# Minibinder variants against the RNA polymerase delta subunit of Mycoplasma pneumoniae

The target is the probable DNA-directed RNA polymerase subunit delta of Mycoplasma pneumoniae.

Target sequence: MQVEYLDLISQAKEIAETQFKAEPFSFDAIWKEVVKHFKISKQDEPNLISRFYQDFLEDPNFVYLGERNWKLRDFMKFDEWNKISQAMFVTKEIFEEGYEDLSNKKKENEEEVNDFIMGNDGDDNSTGDEIVQGLINDFRDDNQ

The site spans helices, strands and loops, mixing hydrophobic side chains with polar and charged ones. The binder has 69 residues and meets it with two helices.

Starting binder: SASRRERERMMYRNRRITIRNNMEFFAELLAEILEEAEREGMSTEELLRKIKEALEKVEARMRELLAEP

Computed backbone of the complex, before any changes:
Amino acid sequence: MQVEYLDLISQAKEIAETQFKAEPFSFDAIWKEVVKHFKISKQDEPNLISRFYQDFLEDPNFVYLGERNWKLRDFMKFDEWNKISQAMFVTKEIFEEGYEDLSNKKKENEEEVNDFIMGNDGDDNSTGDEIVQGLINDFRDDNQ
Amino acid sequence: SASRRERERMMYRNRRITIRNNMEFFAELLAEILEEAEREGMSTEELLRKIKEALEKVEARMRELLAEP
Repeated sequence: MQVEYLDLISQAKEIAETQFKAEPFSFDAIWKEVVKHFKISKQDEPNLISRFYQDFLEDPNFVYLGERNWKLRDFMKFDEWNKISQAMFVTKEIFEEGYEDLSNKKKENEEEVNDFIMGNDGDDNSTGDEIVQGLINDFRDDNQ
Repeated sequence: SASRRERERMMYRNRRITIRNNMEFFAELLAEILEEAEREGMSTEELLRKIKEALEKVEARMRELLAEP
């Protein structure tokens, strides 16, 4: 089997849709199924799992639930999604402290936070407004 | 309302930042594992085990910026 043209993430989504559905799963569980599907050799496994995990972390379809559990976004109920969103929001009442954090402090983390806060919001760039507008419209339609 | 929109913007931004930080953390762990493998020699099975341990560390950390209880 040629490793170079494997579409691991697409297969992982299909596996999650058909085998796990609404049930939480571990990364190891889905990786085992991917390995089985493509017959990934032990020699290739270390390199492929590393690249796959990076893609997995970035893929918006896989949502981390905590305690080493993941779930497909399509199978998350509104209450479940809302609970995760509130946890993310409660971490930071940072709107009041945003002035100080915009400029410095812990270099790597603060630079990244500052870039996201200002670069996307202050200008003609695709603002958080467009994304927030889409989310708000979805929720309103749902509640109507 | 504007307050709800602001909260939702913040949540989306915090999620993006968290994902990027976790990807960078994994890359750092992976680099350390690969350097160890090259320096000391490492079987494929041990390398895979170490990478899986790194994945677990990333997931253990993923709660921090989101105030997971």

Binder helix 1 lies against target Ser50, Tyr53, Gln54, Leu57, Glu58 and Phe89. Helix 2 runs from target Pro46 past Tyr53, Trp70 and Tyr64 to Met88. All structures and binding effects here are computed predictions, not measurements.

Each trial mutates the reference, the best binder so far, which is initially the starting sequence. Mutations are always in the binder.

## 1. Tyr12 to Asp, Leu66 to His

This pair scores far below the reference and is dropped. Binder Leu66 originally rests on target Met88, while binder Tyr12 has no consistent partner. The variant cannot be placed reliably, so loss of the hydrophobic contact is only a possible cause.

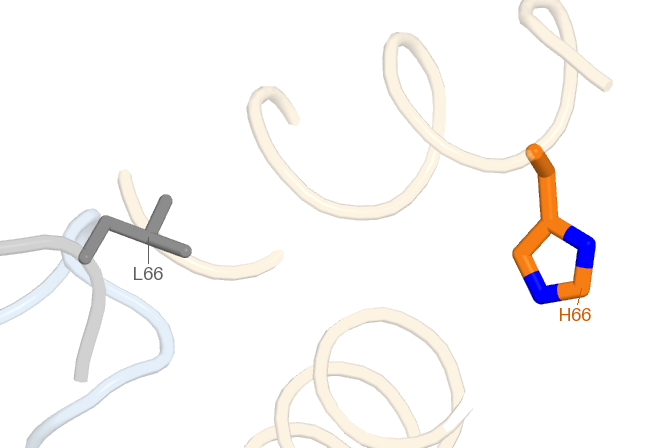
Leu66 to His, with the old binder laid onto the new pose, the old side chain gray and the new orange; target residues, otherwise blue, are too distant to draw. Here and below, any dashes link polar atoms that lie close in one sampled model; the text counts only contacts that most of the models share.

## 2. Met23 to Ile, Thr44 to Val, Arg63 to Asp

Together these mutations are predicted to strengthen binding, and the variant becomes the reference. Ile23 keeps target Leu57 and exchanges Glu58 for Gln54. Val44 adds target Gln43 to its Pro46 contact. Where Arg63 has no lasting contact, Asp63 hydrogen-bonds to target Tyr64 and the Glu67 backbone. A short acceptor plausibly suits this spot, though the binder also shifts and no mutation can be credited alone.

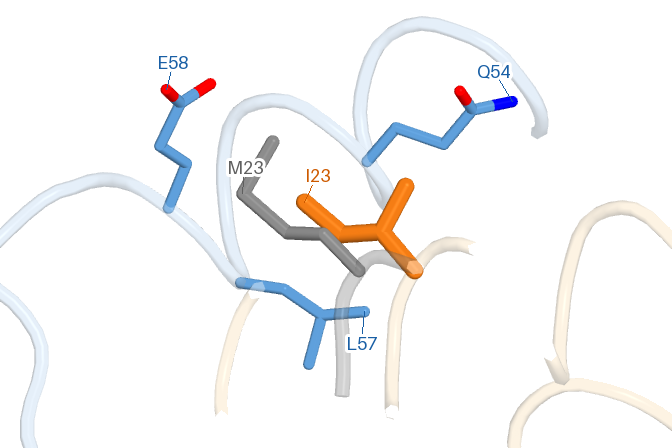
Met23 to Ile, with target Gln54, Leu57 and Glu58.

## 3. Met10 to Arg, Asn22 to Gln

The variant scores slightly above the reference and replaces it. Position 10 has no stable contact either way, and position 22 still only grazes target Leu57. The gain may be indirect: in the shifted pose, binder Arg15 hydrogen-bonds to the backbone of target Leu57 and Glu58.

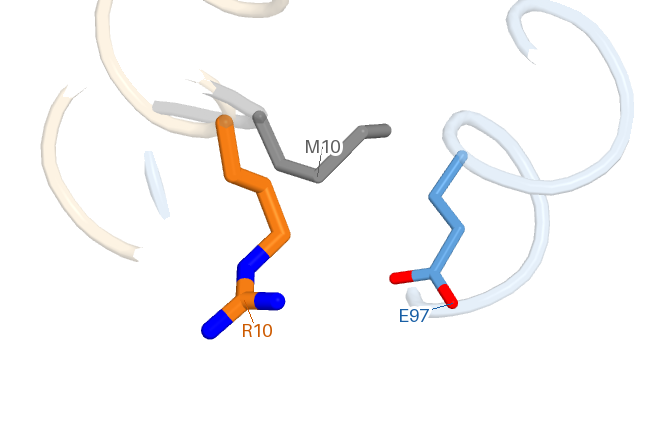
Met10 to Arg near target Glu97, with the old binder overlaid on the new pose.

## 4. Met11 to Tyr, Leu48 to Arg, Asp63 to Gly

The combination is predicted to be harmless but no improvement, so the reference stays. Tyr11 keeps target Trp81 and Ser85 and adds Met88 and Phe89. Arg48 forms a salt bridge with target Glu45 but leaves Pro46 and Ile49, and Gly63 loses the aspartate's hydrogen bonds. Gains and losses may cancel.

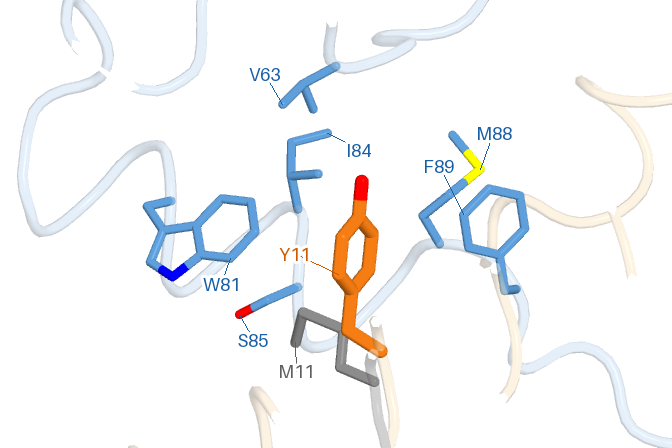
Met11 to Tyr, overlaid in the new pose, with target Trp81, Ser85, Met88 and Phe89.

## 5. Asn14 to Met, Leu48 to Arg, Asp63 to Gly

By the model, this variant is far less likely to bind, and it is discarded. It has no dependable pose to inspect. In the reference, Asn14 hydrogen-bonds to the backbone of target Phe89, a role methionine's side chain is ill suited to. Trial 4 shares the other two mutations, so the difference points to Met14, the absence of Tyr11, or both.

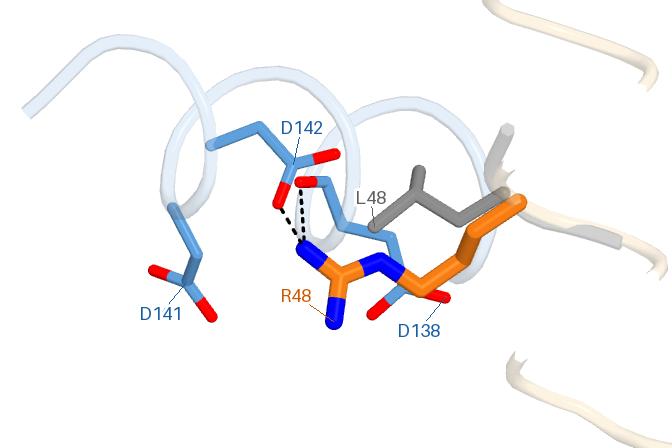
Leu48 to Arg, overlaid in the new pose, with target Asp138, Asp141 and Asp142.

## 6. Met62 to Leu, Glu68 to Gln

This pair scores level with the reference and is not kept. The shorter Leu62 holds target Tyr64 and Trp70 but loses Leu57 and Met88. Gln68 meets target Glu93, whereas the glutamate only brushes Lys92. The reduced reach at position 62 seems tolerable in this combination.

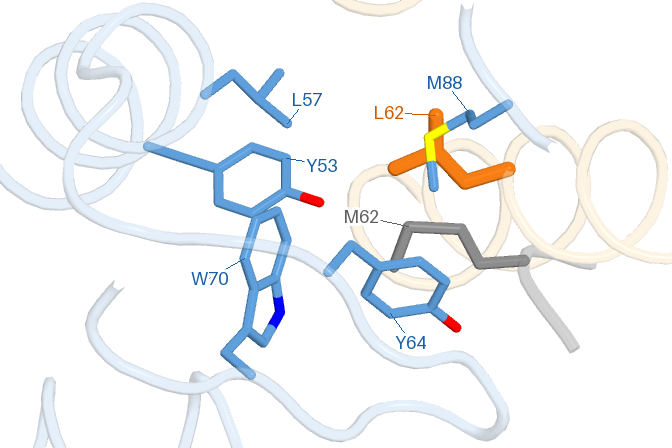
Met62 to Leu, with target Tyr53, Leu57, Tyr64, Trp70 and Met88.

## 7. Asn14 to Leu, Arg15 to Met, Leu66 to Phe

These mutations are predicted to weaken binding and are dropped. Leu14 and Met15 find hydrophobic partners, but the hydrogen bonds from Asn14 to the target's Phe89 backbone and from Arg15 to its Leu57 and Glu58 backbone disappear. Phe66 adds target Leu65 and Gly66. The extra packing may not repay the lost polar contacts.

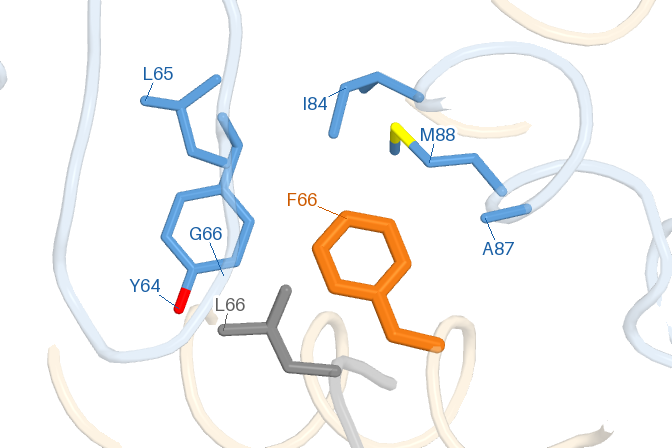
Leu66 to Phe, with target Tyr64, Leu65, Gly66, Ala87 and Met88.

## 8. Glu8 to Leu, Leu55 to Ile

The pair is predicted to be slightly helpful, and both enter the reference. Unlike the unengaged glutamate, Leu8 sits against target Trp81, Ile131 and Leu135, a nonpolar patch suited to leucine. Binder Arg9 and Tyr12 also reach target Leu135 as the pose shifts. Ile55 keeps target Phe27 and Tyr53 and adds Ile49, though its backbone hydrogen bond to Tyr53 goes. Either mutation could supply the gain.

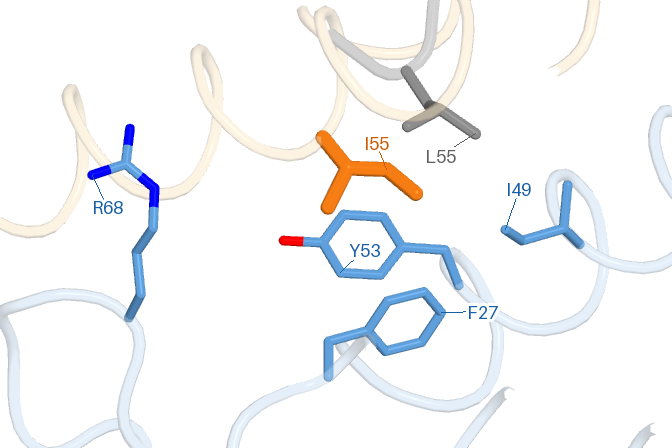
Leu55 to Ile, with target Phe27, Ile49, Tyr53 and Arg68.

## 9. Phe26 to Met, Leu66 to Tyr

The variant scores below the reference, which stands. Phe26 covers target Ser50, Tyr53 and Gln54, while Met26 retains only Tyr53. Tyr66 packs more widely than leucine and hydrogen-bonds to the target's Tyr64 backbone, but binder Leu8 leaves target Trp81 and Ile131. The missing ring at position 26 or the altered pose could be responsible.

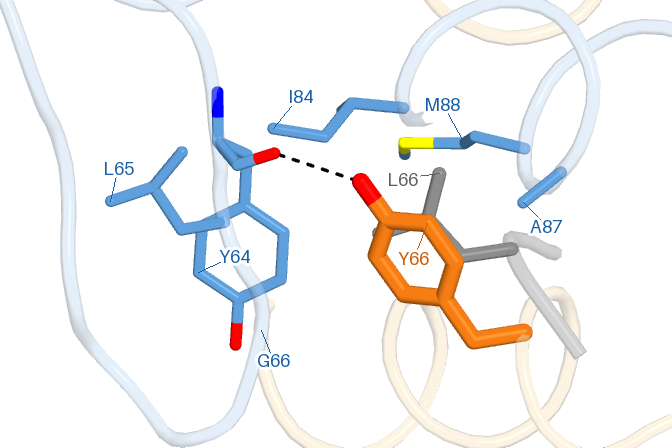
Leu66 to Tyr, with target Tyr64, Leu65, Ile84, Ala87 and Met88.

## 10. Arg7 to Leu, Ile17 to Tyr, Met62 to Tyr

This set is predicted to be harmful and is not carried forward. Position 7 loses target Phe116, while Tyr17 newly reaches target Tyr99 and Leu102. Tyr62 loses methionine's contact with target Trp70. A rigid ring may fit there less well than an aliphatic chain, although its effect is not isolated.

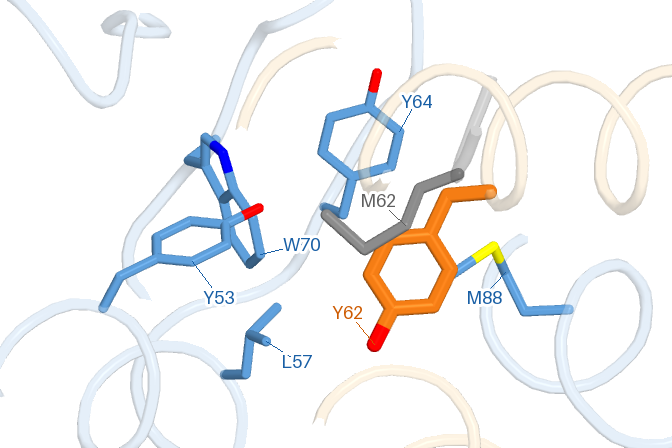
Met62 to Tyr, with target Tyr53, Leu57, Tyr64, Trp70 and Met88.

## 11. Leu8 to Val, Leu65 to Val

Predicted binding is essentially unchanged, and the reference stays. Val8 keeps target Leu135 but loses Trp81 and Ile131, and Val65 still touches target Met88. Smaller hydrophobic residues appear adequate, perhaps helped by new contacts from binder Arg4.

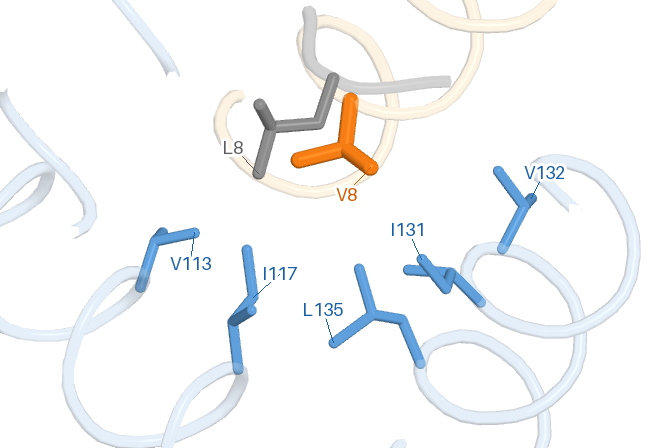
Leu8 to Val, overlaid in the new pose, with target Ile131, Val132 and Leu135.

## 12. Phe26 to Tyr, Asp63 to Arg

The variant roughly ties with the reference and is not adopted. Tyr26 preserves the ring's contacts and adds a hydrogen bond to the target's Ser50 backbone. Arg63 trades the aspartate's hydrogen bonds for a salt bridge with target Glu67, suggesting that either charge can find a partner here.

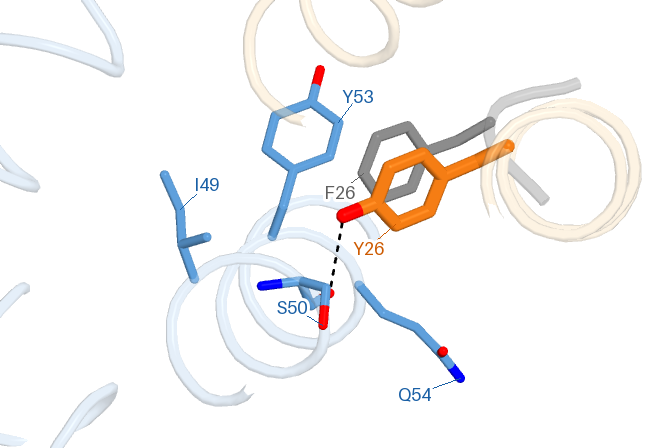
Phe26 to Tyr, with target Ile49, Ser50, Tyr53 and Gln54.

## 13. Arg4 to Glu, Arg10 to Glu

These charge reversals are predicted to be harmless, without displacing the reference. Both arginines only skim the target, whereas Glu4 meets target Phe139 and Glu10 meets target Lys106. The result suggests little charge preference at these peripheral positions.

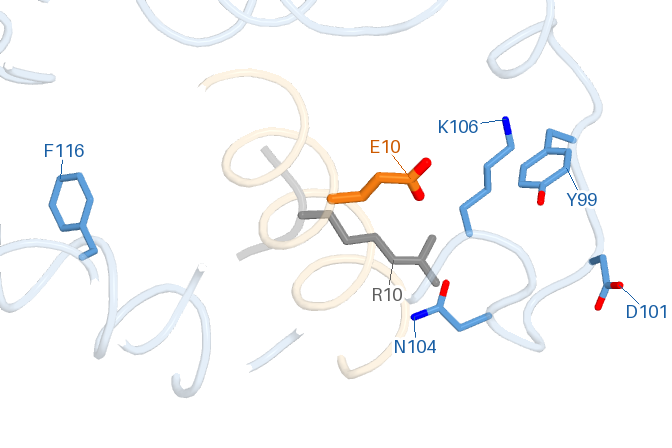
Arg10 to Glu, with target Tyr99, Asp101, Asn104, Lys106 and Phe116.

## 14. Arg16 to Trp, Asp63 to Ile, Leu66 to Met

The model finds this variant less likely to bind, and it is dropped. Trp16 gains target Glu58, Val113 and Phe116. However, Ile63 cannot make the aspartate's side-chain hydrogen bonds, and both it and Met66 lose target Tyr64. Uncovering that tyrosine may outweigh the new packing.

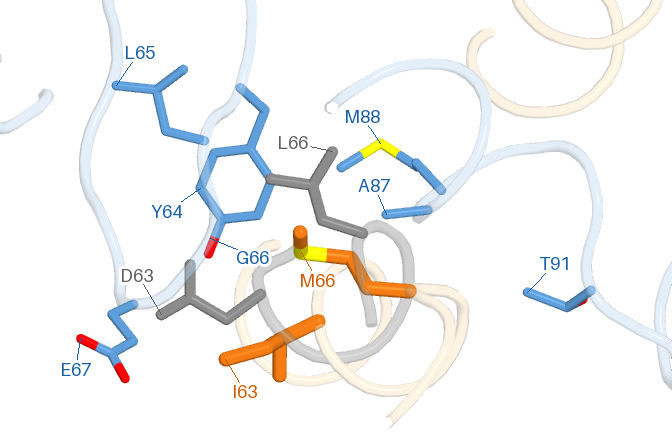
Leu66 to Met and Asp63 to Ile, with target Tyr64, Gly66, Glu67 and Met88.

## 15. Tyr12 to Trp, Leu66 to Phe

The pair scores about the same as the reference, which is retained. Trp12 keeps target Leu135 but exchanges Trp81, Val132, Ile136 and Phe139 for Pro60 and Ile131. Phe66 holds target Tyr64 and Met88 and spreads onto their neighbours. The larger side chains seem to redistribute packing without net benefit.

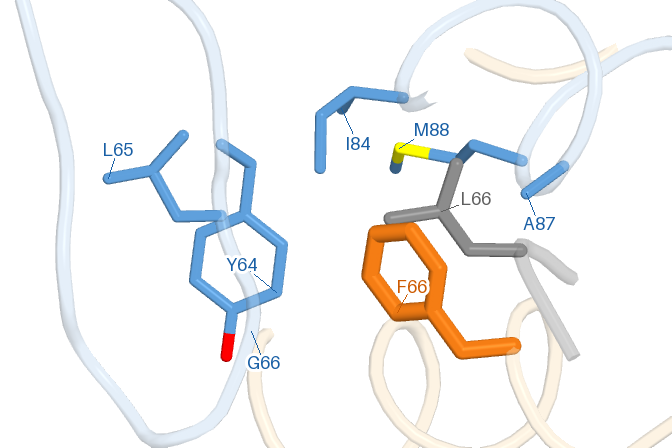
Leu66 to Phe, with target Tyr64, Leu65, Gly66, Ile84, Ala87 and Met88.

## 16. Asn14 to Val, Thr18 to Trp

The predicted effect is neutral, and neither mutation is kept. Val14 retains target Ile94 but loses Phe89, including the backbone hydrogen bond. Trp18 extends from target Phe89 to Met88 and Ile94, which may compensate.

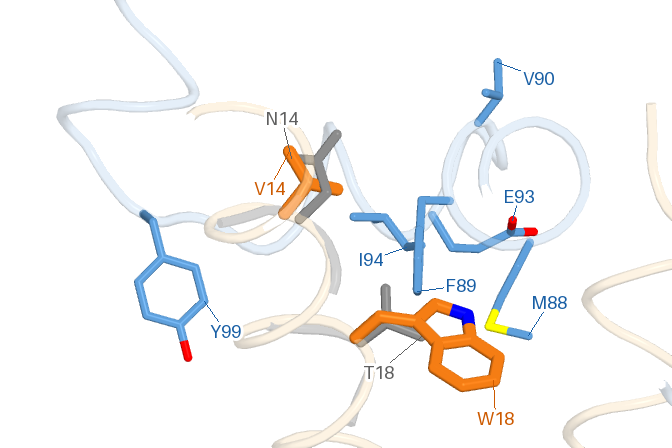
Asn14 to Val and Thr18 to Trp, with target Met88, Phe89 and Ile94.

## What the predictions favor

The best design is the trial 8 variant, which carries the mutations of trials 2, 3 and 8 and scores far above the start, with a confidently predicted interface.

Final binder: SASRRERLRRMYRNRRITIRNQIEFFAELLAEILEEAEREGMSVEELLRKIKEAIEKVEARMDELLAEP

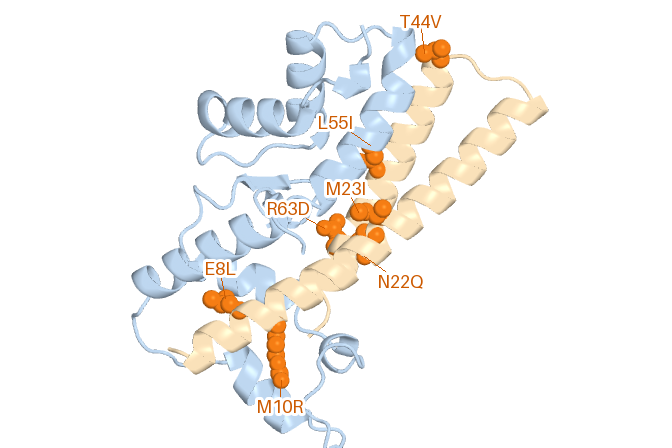
The final complex, with the target pale blue, the binder pale orange and side chains that differ from the start as orange spheres.

Along binder helix 2, the predictions favor aliphatic side chains: Val44 and Leu48 near target Pro46, Ile55 against target Phe27, Ile49 and Tyr53, and Met or Leu at position 62 against target Tyr64 and Trp70. Binder Glu59, never varied, hydrogen-bonds to target Tyr53 and Trp70. Position 63 appears to suit a charged residue that can engage target Tyr64 or Glu67. Leucine suffices at position 66, where no variant with a larger residue scores higher.

On helix 1, they favor Phe or Tyr at position 26 over target Ser50, Tyr53 and Gln54, with binder Ile23 alongside, and hydrophobic residues at positions 8 and 12 facing target Leu135. Binder Asn14 and Arg15 supply hydrogen bonds to the target backbone, although Val14 is tolerated together with Trp18.

The predictions disfavor combining Asp12 with His66, making positions 14 and 15 both nonpolar, and the combinations containing Met14, Met26, Tyr62 or Ile63. Since every trial changes several residues, these single-position preferences remain inferences. Across the series, extra bulk that comes at the expense of existing contacts brings no predicted gain.